# Fitting a Minibinder to a DUF2284 Domain Protein

How does a small protein grip a surface that is greasy in one place and charged in the next? That is the problem posed by this target, a DUF2284 domain-containing protein from Bacillota. Its site offers nonpolar L35, L40 and L83, aromatic F32, Y160, F169 and F170, acidic E38 and D161, and basic K92 and K150. A binder has to bury the first kind of surface and answer the charges of the second.

Everything here is computed, not measured: a model predicts each interface and judges binding from it, so whether any design really binds is unknown.

Target sequence: MNGKELIKLALDLGFADAAVIHTEDLVFVPNFRALCEENLCGKYGVNYACPPDCGTVAQMREKVLHWRQALVLQTMWDIDDPLDQAQIKPVKSQHNQLTRQLIDKAGEPGLMIGASGCSLCNPCAVTEEQPCRFPKLQYSCMSAYCIFVKDMAERCHMDYDCAPGITAFFSMYCFDERTL

The starting binder has 65 residues. Its helix 2 lies near target E38 and L40, and its helix 3 runs past F32, L35, K150 and Y160. Each design below is compared with the template, the best design so far.

Starting binder: MKKKIEEMTDEELEEIFGESPSMRRLIKIAKKHKMDLAEVFLQVLEHFQVNPGIPVPEDILEKIQ

Predicted complex (target, then binder):
């Protein structure tokens, strides 16, 4: 599929918005890795898709830049309290499922970047010192790649600072369009 | 004219947000790693909204508008 067909597929699947940008236009901020190292989200060292197991900042950047295009995907949800996990958890899971469905329907090689780090296993096999159970389905979040998400959203002309009562989630599919 | 976070100096950000326990933690992290405070605030606040694995503290939400 080309980028135009992928955008149409995304909208047909239920994404609120979709845009294609060049991966070289993404802004990477290497110092953001320090936020993961301070364990702000609680996943440092306990998920294969998070630091340190996911790789160095340089390695993660190269995984993205291996692909020429990024399909940026957005959903929007009526959530009046973004701190309410009962409202957040199901919609975040739905966003990541939609992203996987899109990639599966695209039928081409690529990289999934989720709205969260990998949640296929709870707990992750790394906590039991076992190999990842689903190495081909594993995915990392934007923060693991040190991607400046606000800049990405602005380049895509997507709302990032949503109105009160609206929460947005973002994901990405990195791919090569053969005939661009 | 009202300033956006990305237009504030470190001193302005510390003055406005320095009483918030969660923001004090971010200020400490940014200073430890010599990071731009405005970029740290923007990324952490956006990360919580985009990837809400950890709840955004209520005192941060009162400061964001």
């Amino acid at each position: 599929m080309n980028g135009k067909e992928l955008i149409k597929l995304a909208l047909d699947l239920g994404f609120a918005d979709a845009a294609v940008i060049h991966t070289e236009d993404l802004v990477f901020v290497p110092n953001f890795r320090a936020l993961c190292e301070e364990n702000l989200c609680g996943k440092y060292g306990v998920n294969y898709a998070c630091p340190p197991d996911c790789g160095t900042v340089a390695q993660m950047r190269e995984k993205v830049l291996h692909w020429r295009q990024a399909l940026v995907l957005q959903t929007m949800w009526d959530i009046d309290d973004p701190l309410d996990q009962a409202q957040i958890k199901p919609v975040k899971s739905q966003h990541n499922q939609l992203t996987r469905q899109l990639i599966d329907k695209a039928g081409e090689p690529g990289l999934m970047i989720g709205a969260s780090g990998c949640s296929l296993c709870n707990p992750c096999a790394v906590t039991e010192e076992q190999p990842c159970r689903f190495p081909k389905l594993q995915y990392s979040c934007m923060s693991a790649y040190c991607i400046f998400v606000k800049d990405m959203a602005e380049r895509c002309h997507m709302d990032y600072d949503c109105a009160p009562g609206i929460t947005a989630f973002f994901s990405m599919y990195c791919f090569d369009e053969r005939t661009l | 004219m009202k300033k956006k976070i990305e237009e504030m100096t470190d001193e302005e950000l510390e003055e406005i947000f320095g009483e918030s326990p969660s923001m004090r933690r971010l200020i400490k992290i940014a200073k430890k790693h010599k990071m731009d405070l405005a970029e740290v605030f923007l990324q952490v606040l956006e990360h919580f909204q985009v990837n809400p694995g950890i709840p955004v503290p209520e005192d941060i939400l009162e400061k964001i508008q």

## V40Y

V40 is on the binder's helix 3. Can the V40Y variant out-bind the template?

Result: No, it is predicted to fall short. In the template, V40 only grazes target L35. The model finds no reliable placement for the variant, so Y40 has no contacts to read. Tyrosine is much larger than valine, and a likely reason is that it crowds this spot. The template keeps V40.

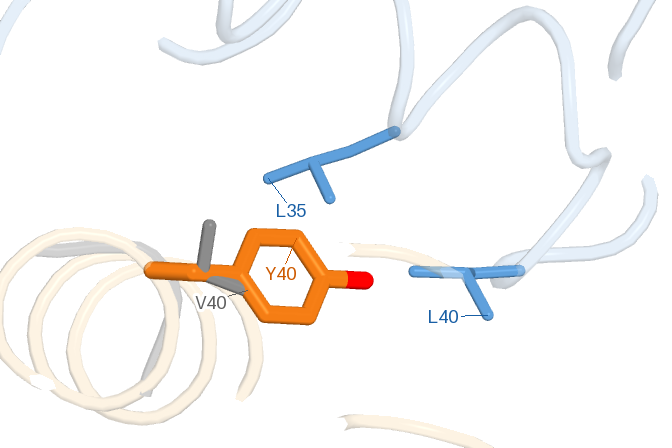
V40Y near target residues L35 and L40, with the old side chain gray, the new one orange and the target blue, the variant laid onto the earlier design's pose. The close-ups each come from a single predicted structure, whose polar contacts are dashed; the description keeps to bonds found in a majority of the models.

## M35N

M35 is in the loop between helices 2 and 3. Would the M35N variant outcompete the template for the target?

Result: No, plausibly it would lose; the prediction is worse. M35 packs against target N31, F32 and L35. The variant's pose is too uncertain to show what N35 touches. Asparagine is shorter and more polar than methionine, so it probably covers F32 and L35 less well. M35 stays.

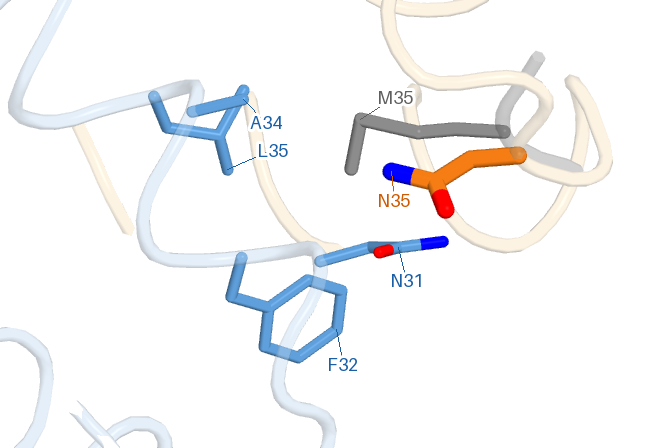
M35N near target residues N31, F32, A34 and L35, the variant laid onto the earlier design's pose.

## L42Y with P55L

L42 is on helix 3, and P55 is in the loop before helix 4. Does the variant with both substitutions still hold onto the target as well as before?

Result: No, it is predicted to hold on less well. L42 rests on target K150, while P55 has no steady contact with the target. The model gives no trustworthy pose for the pair. The contacts don't explain the loss, and nothing here separates one substitution from the other. Neither is carried forward.

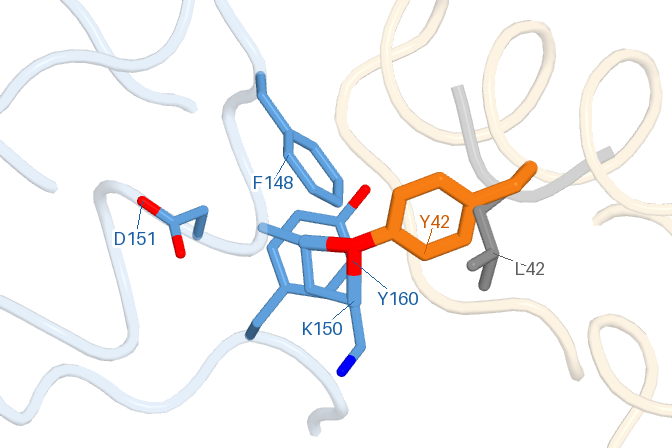
L42Y near target residues F148, K150, D151 and Y160.

## I29V

I29 is on helix 2. Can you tell me whether I29V improves or worsens binding to the target?

Result: It improves it, by prediction, and V29 joins the template. I29 packs on target E38 and L40; V29 packs on A34 and E38. Around it, binder R25 gains a salt bridge with E38 and H33 gains contacts with N31, while K32 loses its own salt bridge with E38 and M35 loses L35. Valine is slightly smaller, which may let helix 2 settle differently.

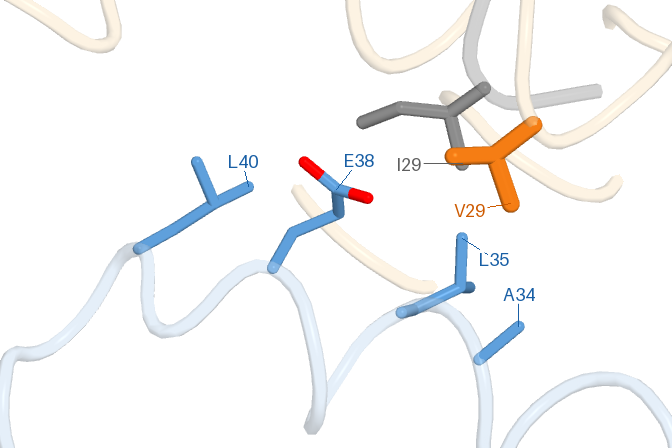
I29V near target residues A34, L35, E38 and L40.

## E6K

E6 is in a loop near the binder's start. Does E6K make the binder–target association less stable?

Result: Yes, the association is predicted to become far less stable. E6 forms a salt bridge with target K150, though it also sits near the like charges of E154 and D161. No dependable pose emerges for K6. The likely problem is charge: lysine cannot pair with K150 and would tend to repel it. E6 remains.

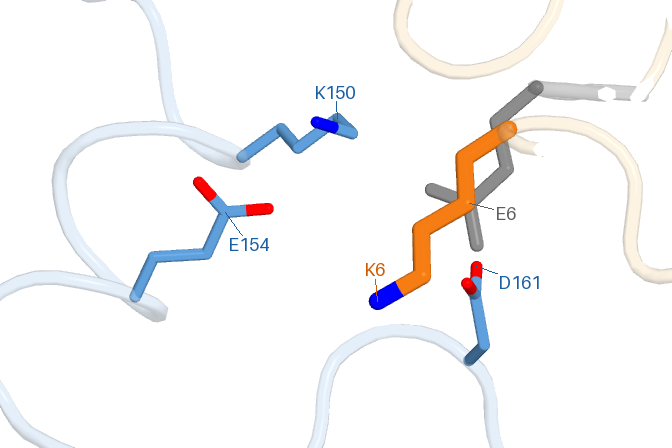
E6K near target residues K150, E154 and D161.

## Q49S with I64L

Q49 is in the loop after helix 3, and I64 is near the end of helix 4. Does this pair of substitutions cost us anything in binding to the target?

Result: No, it gains binding, and the predicted gain is large. Both enter the template. Q49 hydrogen-bonds to target K92 and to the backbone of A115, and packs on F169. S49 keeps K92 and F169 but gives up A115. At the other position, packing moves from L83 to Q85. The backbone of binder H47 also gains a hydrogen bond to K92. Serine's smaller size may suit the loop, but the two substitutions share the credit.

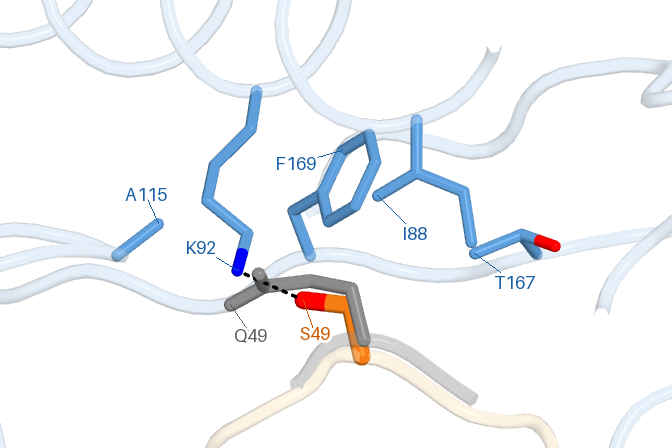
Q49S near target residues I88, K92, A115, T167 and F169.

## V50Q with Q65R

V50 follows S49 in the loop, and Q65 is the binder's last residue. Can the variant with both substitutions out-bind the template?

Result: No, it is predicted to fall far short. V50 lightly touches target P82, L83 and Q85, and Q65 lightly touches L40. The variant has no pose firm enough to interpret. Both changes bring more polar or charged groups toward partly greasy surface, a plausible reason, but this design cannot say which one matters. The template is unchanged.

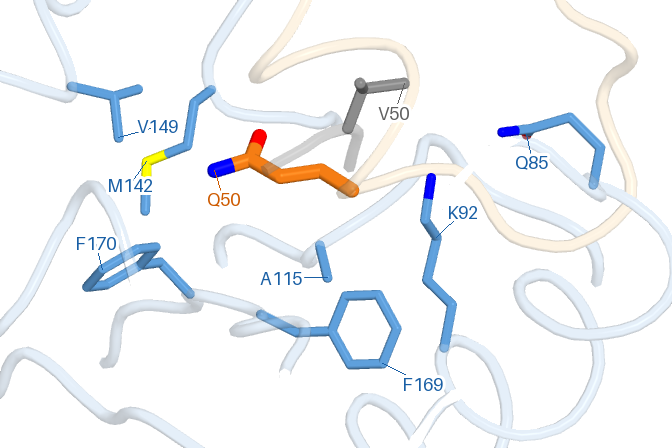
V50Q near target residues including K92, A115, F169 and F170, the variant laid onto the earlier design's pose.

## I60F

I60 is on helix 4. Would the I60F variant outcompete the template for the target?

Result: Plausibly not; the two look evenly matched in the prediction. I60 packs on target L83, and F60 has no steady contact with the target. Elsewhere, V50 gains packing on L83, L61 on L40 and H47 on S143, while E46 loses Y160. These gains may offset the loss. The template keeps I60.

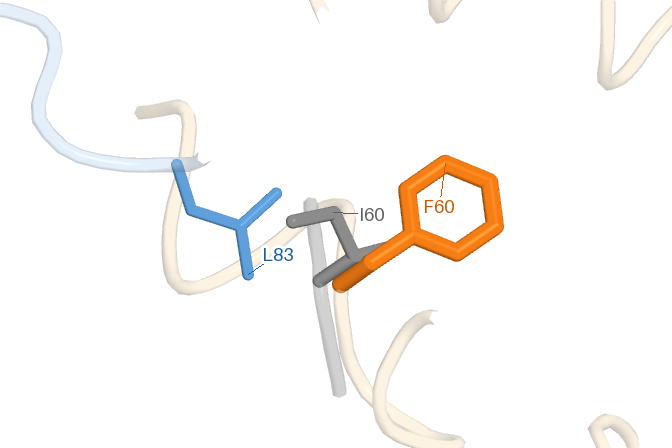
I60F near target residue L83.

## V50Q

Here the loop substitution V50Q appears on its own. Does the variant still hold onto the target as well as before?

Result: No, it is predicted to hold on far less well. V50 has only light contact with P82, L83 and Q85, and the model cannot place the variant with confidence. Since V50Q is the sole change, the loss is its own. Glutamine's polar side chain is probably a poor match for P82 and L83. V50 stays.

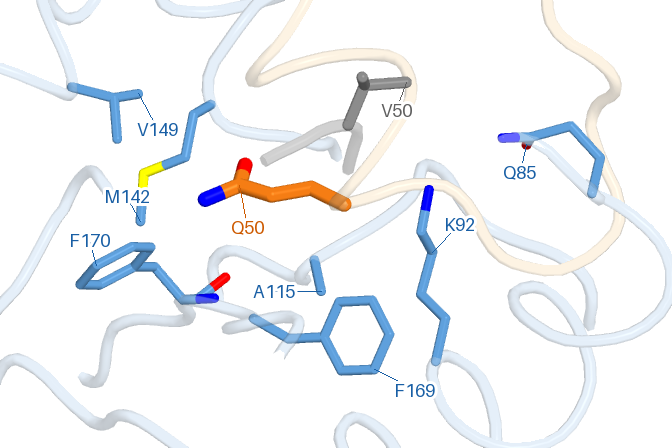
V50Q near target residues including Q85, M142, V149 and F169, the variant laid onto the earlier design's pose.

## E46L with H47D

E46 and H47 are neighbors on helix 3. Can you tell me whether this pair improves or worsens binding to the target?

Result: It worsens it, and by a large predicted margin. L46 still packs on target V149 and Y160, as E46 does. D47 still bonds to S143 and adds contacts with M142 and V149, but loses C41. The whole pose shifts: binder K4 loses its salt bridge with D161, and R25 loses its one with E38, though K32 gains one there. The local contacts don't explain so large a drop, and the two changes cannot be separated. Neither is kept.

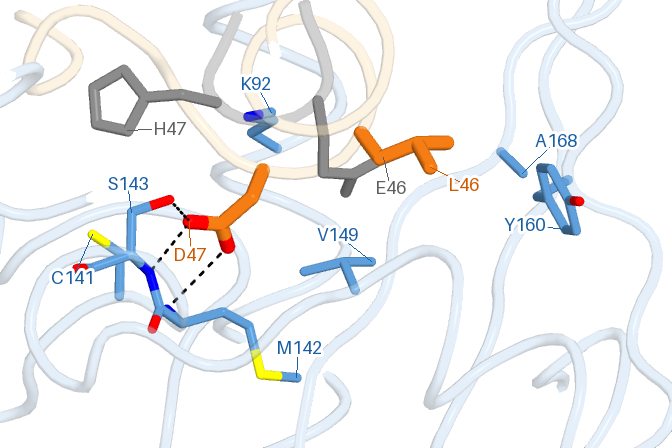
E46L and H47D near target residues including K92, S143, V149 and Y160.

## P52G

P52 is in the loop before helix 4. Does P52G make the binder–target association less stable?

Result: Yes, the association is predicted to become much less stable. P52 packs on target Y160 and D161. G52 gets no clear placement. Glycine has no side chain to cover Y160, which is a likely part of the loss. P52 stays.

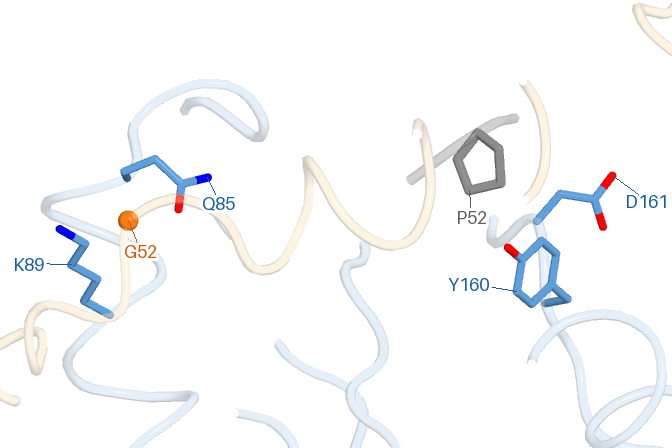
P52G near target residues Q85, K89, Y160 and D161, the variant laid onto the earlier design's pose.

## E39A with N51H

E39 is on helix 3, and N51 is in the loop just before P52. Does this pair cost us anything in binding to the target?

Result: No, it is predicted to gain binding, and the template takes on both. E39 packs on target F148, while A39 only brushes F32. N51 packs on C162 and its side chain bonds to the backbone of C162, A163 and I166. H51 instead packs on Y160, C162, A168 and F170, with a backbone-to-backbone hydrogen bond to C162. Histidine's aromatic ring plausibly suits Y160 and F170, though the pair is not tested apart.

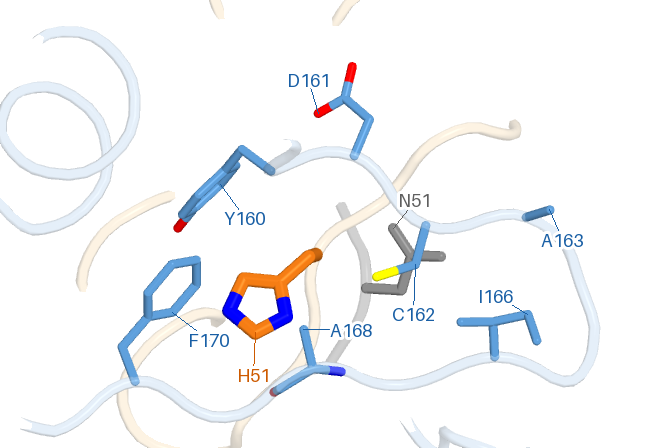
N51H near target residues including Y160, C162, A168 and F170.

## Q65R

Now the substitution at the binder's last residue appears alone. Can the Q65R variant out-bind the template?

Result: No, it is predicted to fall far short. Q65 packs on target L40; R65 has no steady contact. The pose shifts, and three other binder residues lose packing: F48 on Q85, I54 on P164 and I60 on L83. The contacts show how widely the loss spreads, but not why one added charge causes it. Q65 stays.

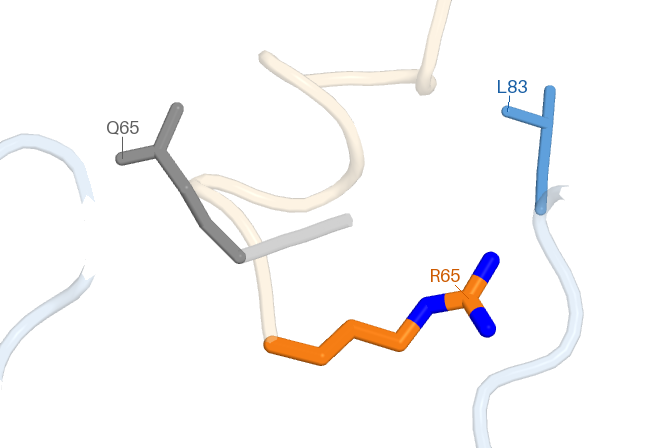
Q65R near target residue L83, the old binder laid onto the new pose.

## H51N with P52G

This design returns position 51 to asparagine and removes the proline beside it. Would the variant outcompete the template for the target?

Result: No, plausibly it would lose, and by a wide predicted margin. H51 packs on target Y160, C162, A168 and F170; P52 lightly touches D161 and C162. The variant yields no settled pose. Losing both the aromatic ring and the proline side chain probably uncovers this surface. P52G is also predicted to be damaging alone, so the share due to H51N is unclear. The template holds.

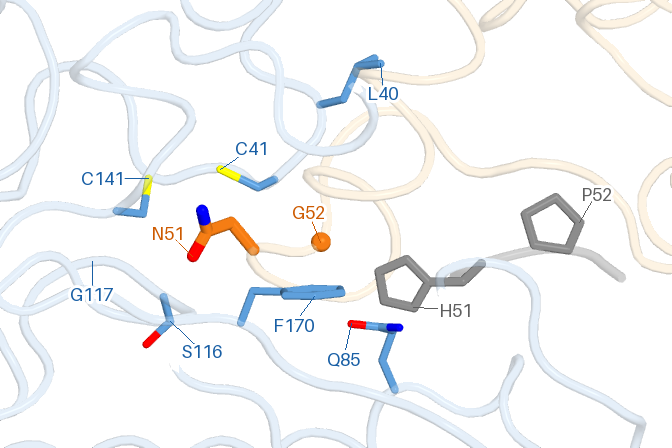
H51N and P52G near target residues including L40, C41, Q85 and F170, the variant laid onto the earlier design's pose.

## M35I with V50Q

M35 and V50 sit in separate loops. Does the variant with both substitutions still hold onto the target as well as before?

Result: No, it is predicted to hold on far less well. M35 packs on target N31 and F32, and V50 packs on L83. Neither new side chain can be placed reliably. Polar glutamine facing L83 is a likely cause, in keeping with V50Q alone; what M35I adds cannot be told. Both original residues remain.

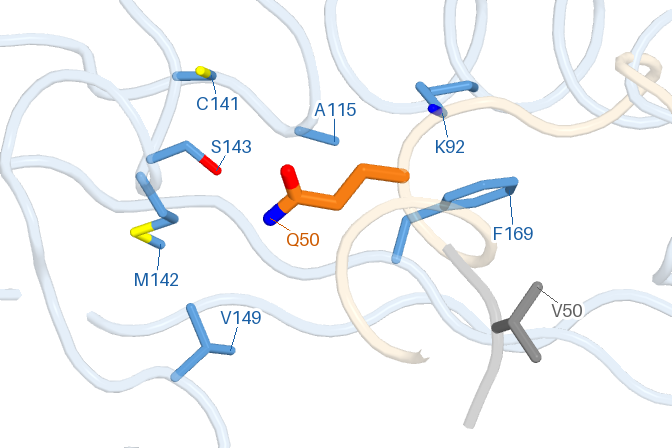
V50Q near target residues including K92, S143, V149 and F169, the variant laid onto the earlier design's pose.

## M35I with S49Q

Here M35I comes with a return to glutamine at position 49. Can you tell me whether the pair improves or worsens binding to the target?

Result: It worsens it, with a large predicted drop. S49 bonds to target K92, packs on F169 and has a backbone hydrogen bond to T167. The variant's pose is too unsure to show which of these survive. Glutamine's greater bulk may disturb the loop, but M35I could also contribute. The template stands.

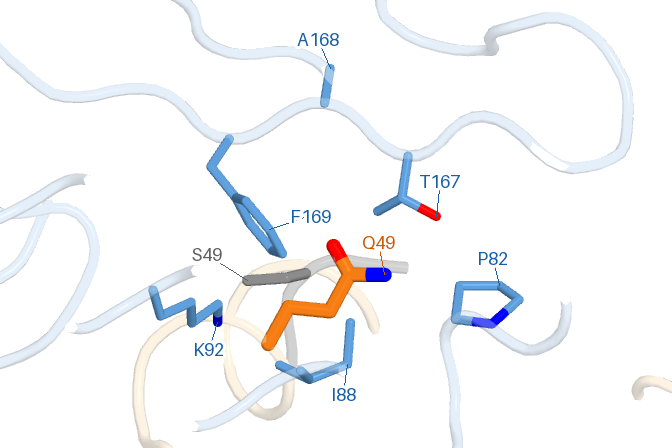
S49Q near target residues including K92, T167, A168 and F169.

## The best design

The strongest prediction belongs to the template that carries I29V, E39A, Q49S, N51H and I64L. It is predicted to bind far better than the starting design.

Final binder: MKKKIEEMTDEELEEIFGESPSMRRLIKVAKKHKMDLAAVFLQVLEHFSVHPGIPVPEDILEKLQ

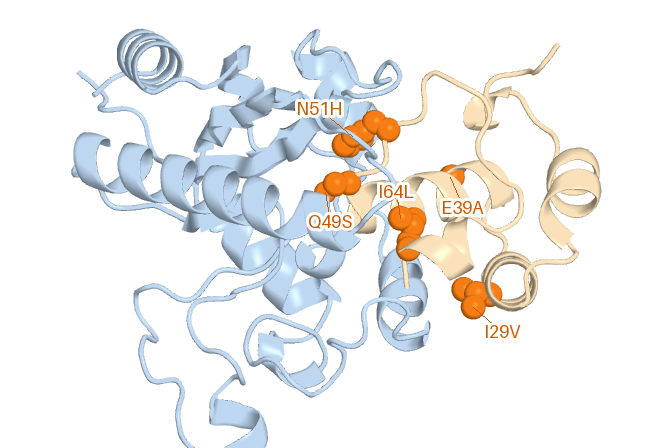
The whole final complex, target pale blue and binder pale orange, with the side chains that differ from the start as orange spheres.

## What this target wants from a binder

The predictions favor a binder that matches each patch in kind. On helix 2, a compact nonpolar residue at 29 suits the surface by A34 and E38, with R25 supplying positive charge to E38. At 35, methionine covers N31 and F32; asparagine is predicted to be worse, and isoleucine is untested alone. At 40, small valine beside L35 is favored over tyrosine.

The loop from 49 to 52 is the most sensitive stretch tested. Serine at 49, near K92 and F169, appears in the best design, and histidine at 51 offers an aromatic face to Y160 and F170, but both arrived with partners, so their separate worth is uncertain. The evidence is firmer at 50, which wants a nonpolar side chain toward L83, and at 52, which wants proline rather than glycine.

Toward the binder's ends, negative charge at 6 answers K150, and uncharged glutamine at 65 rests on L40. Position 60 tolerates either isoleucine or phenylalanine. E46 and H47 are best left together, since changing both is predicted to be costly for reasons the contacts don't settle.

What to avoid, then, is a polar side chain facing L83, a positive charge facing K150, an arginine at the last position and an empty space where P52 sits.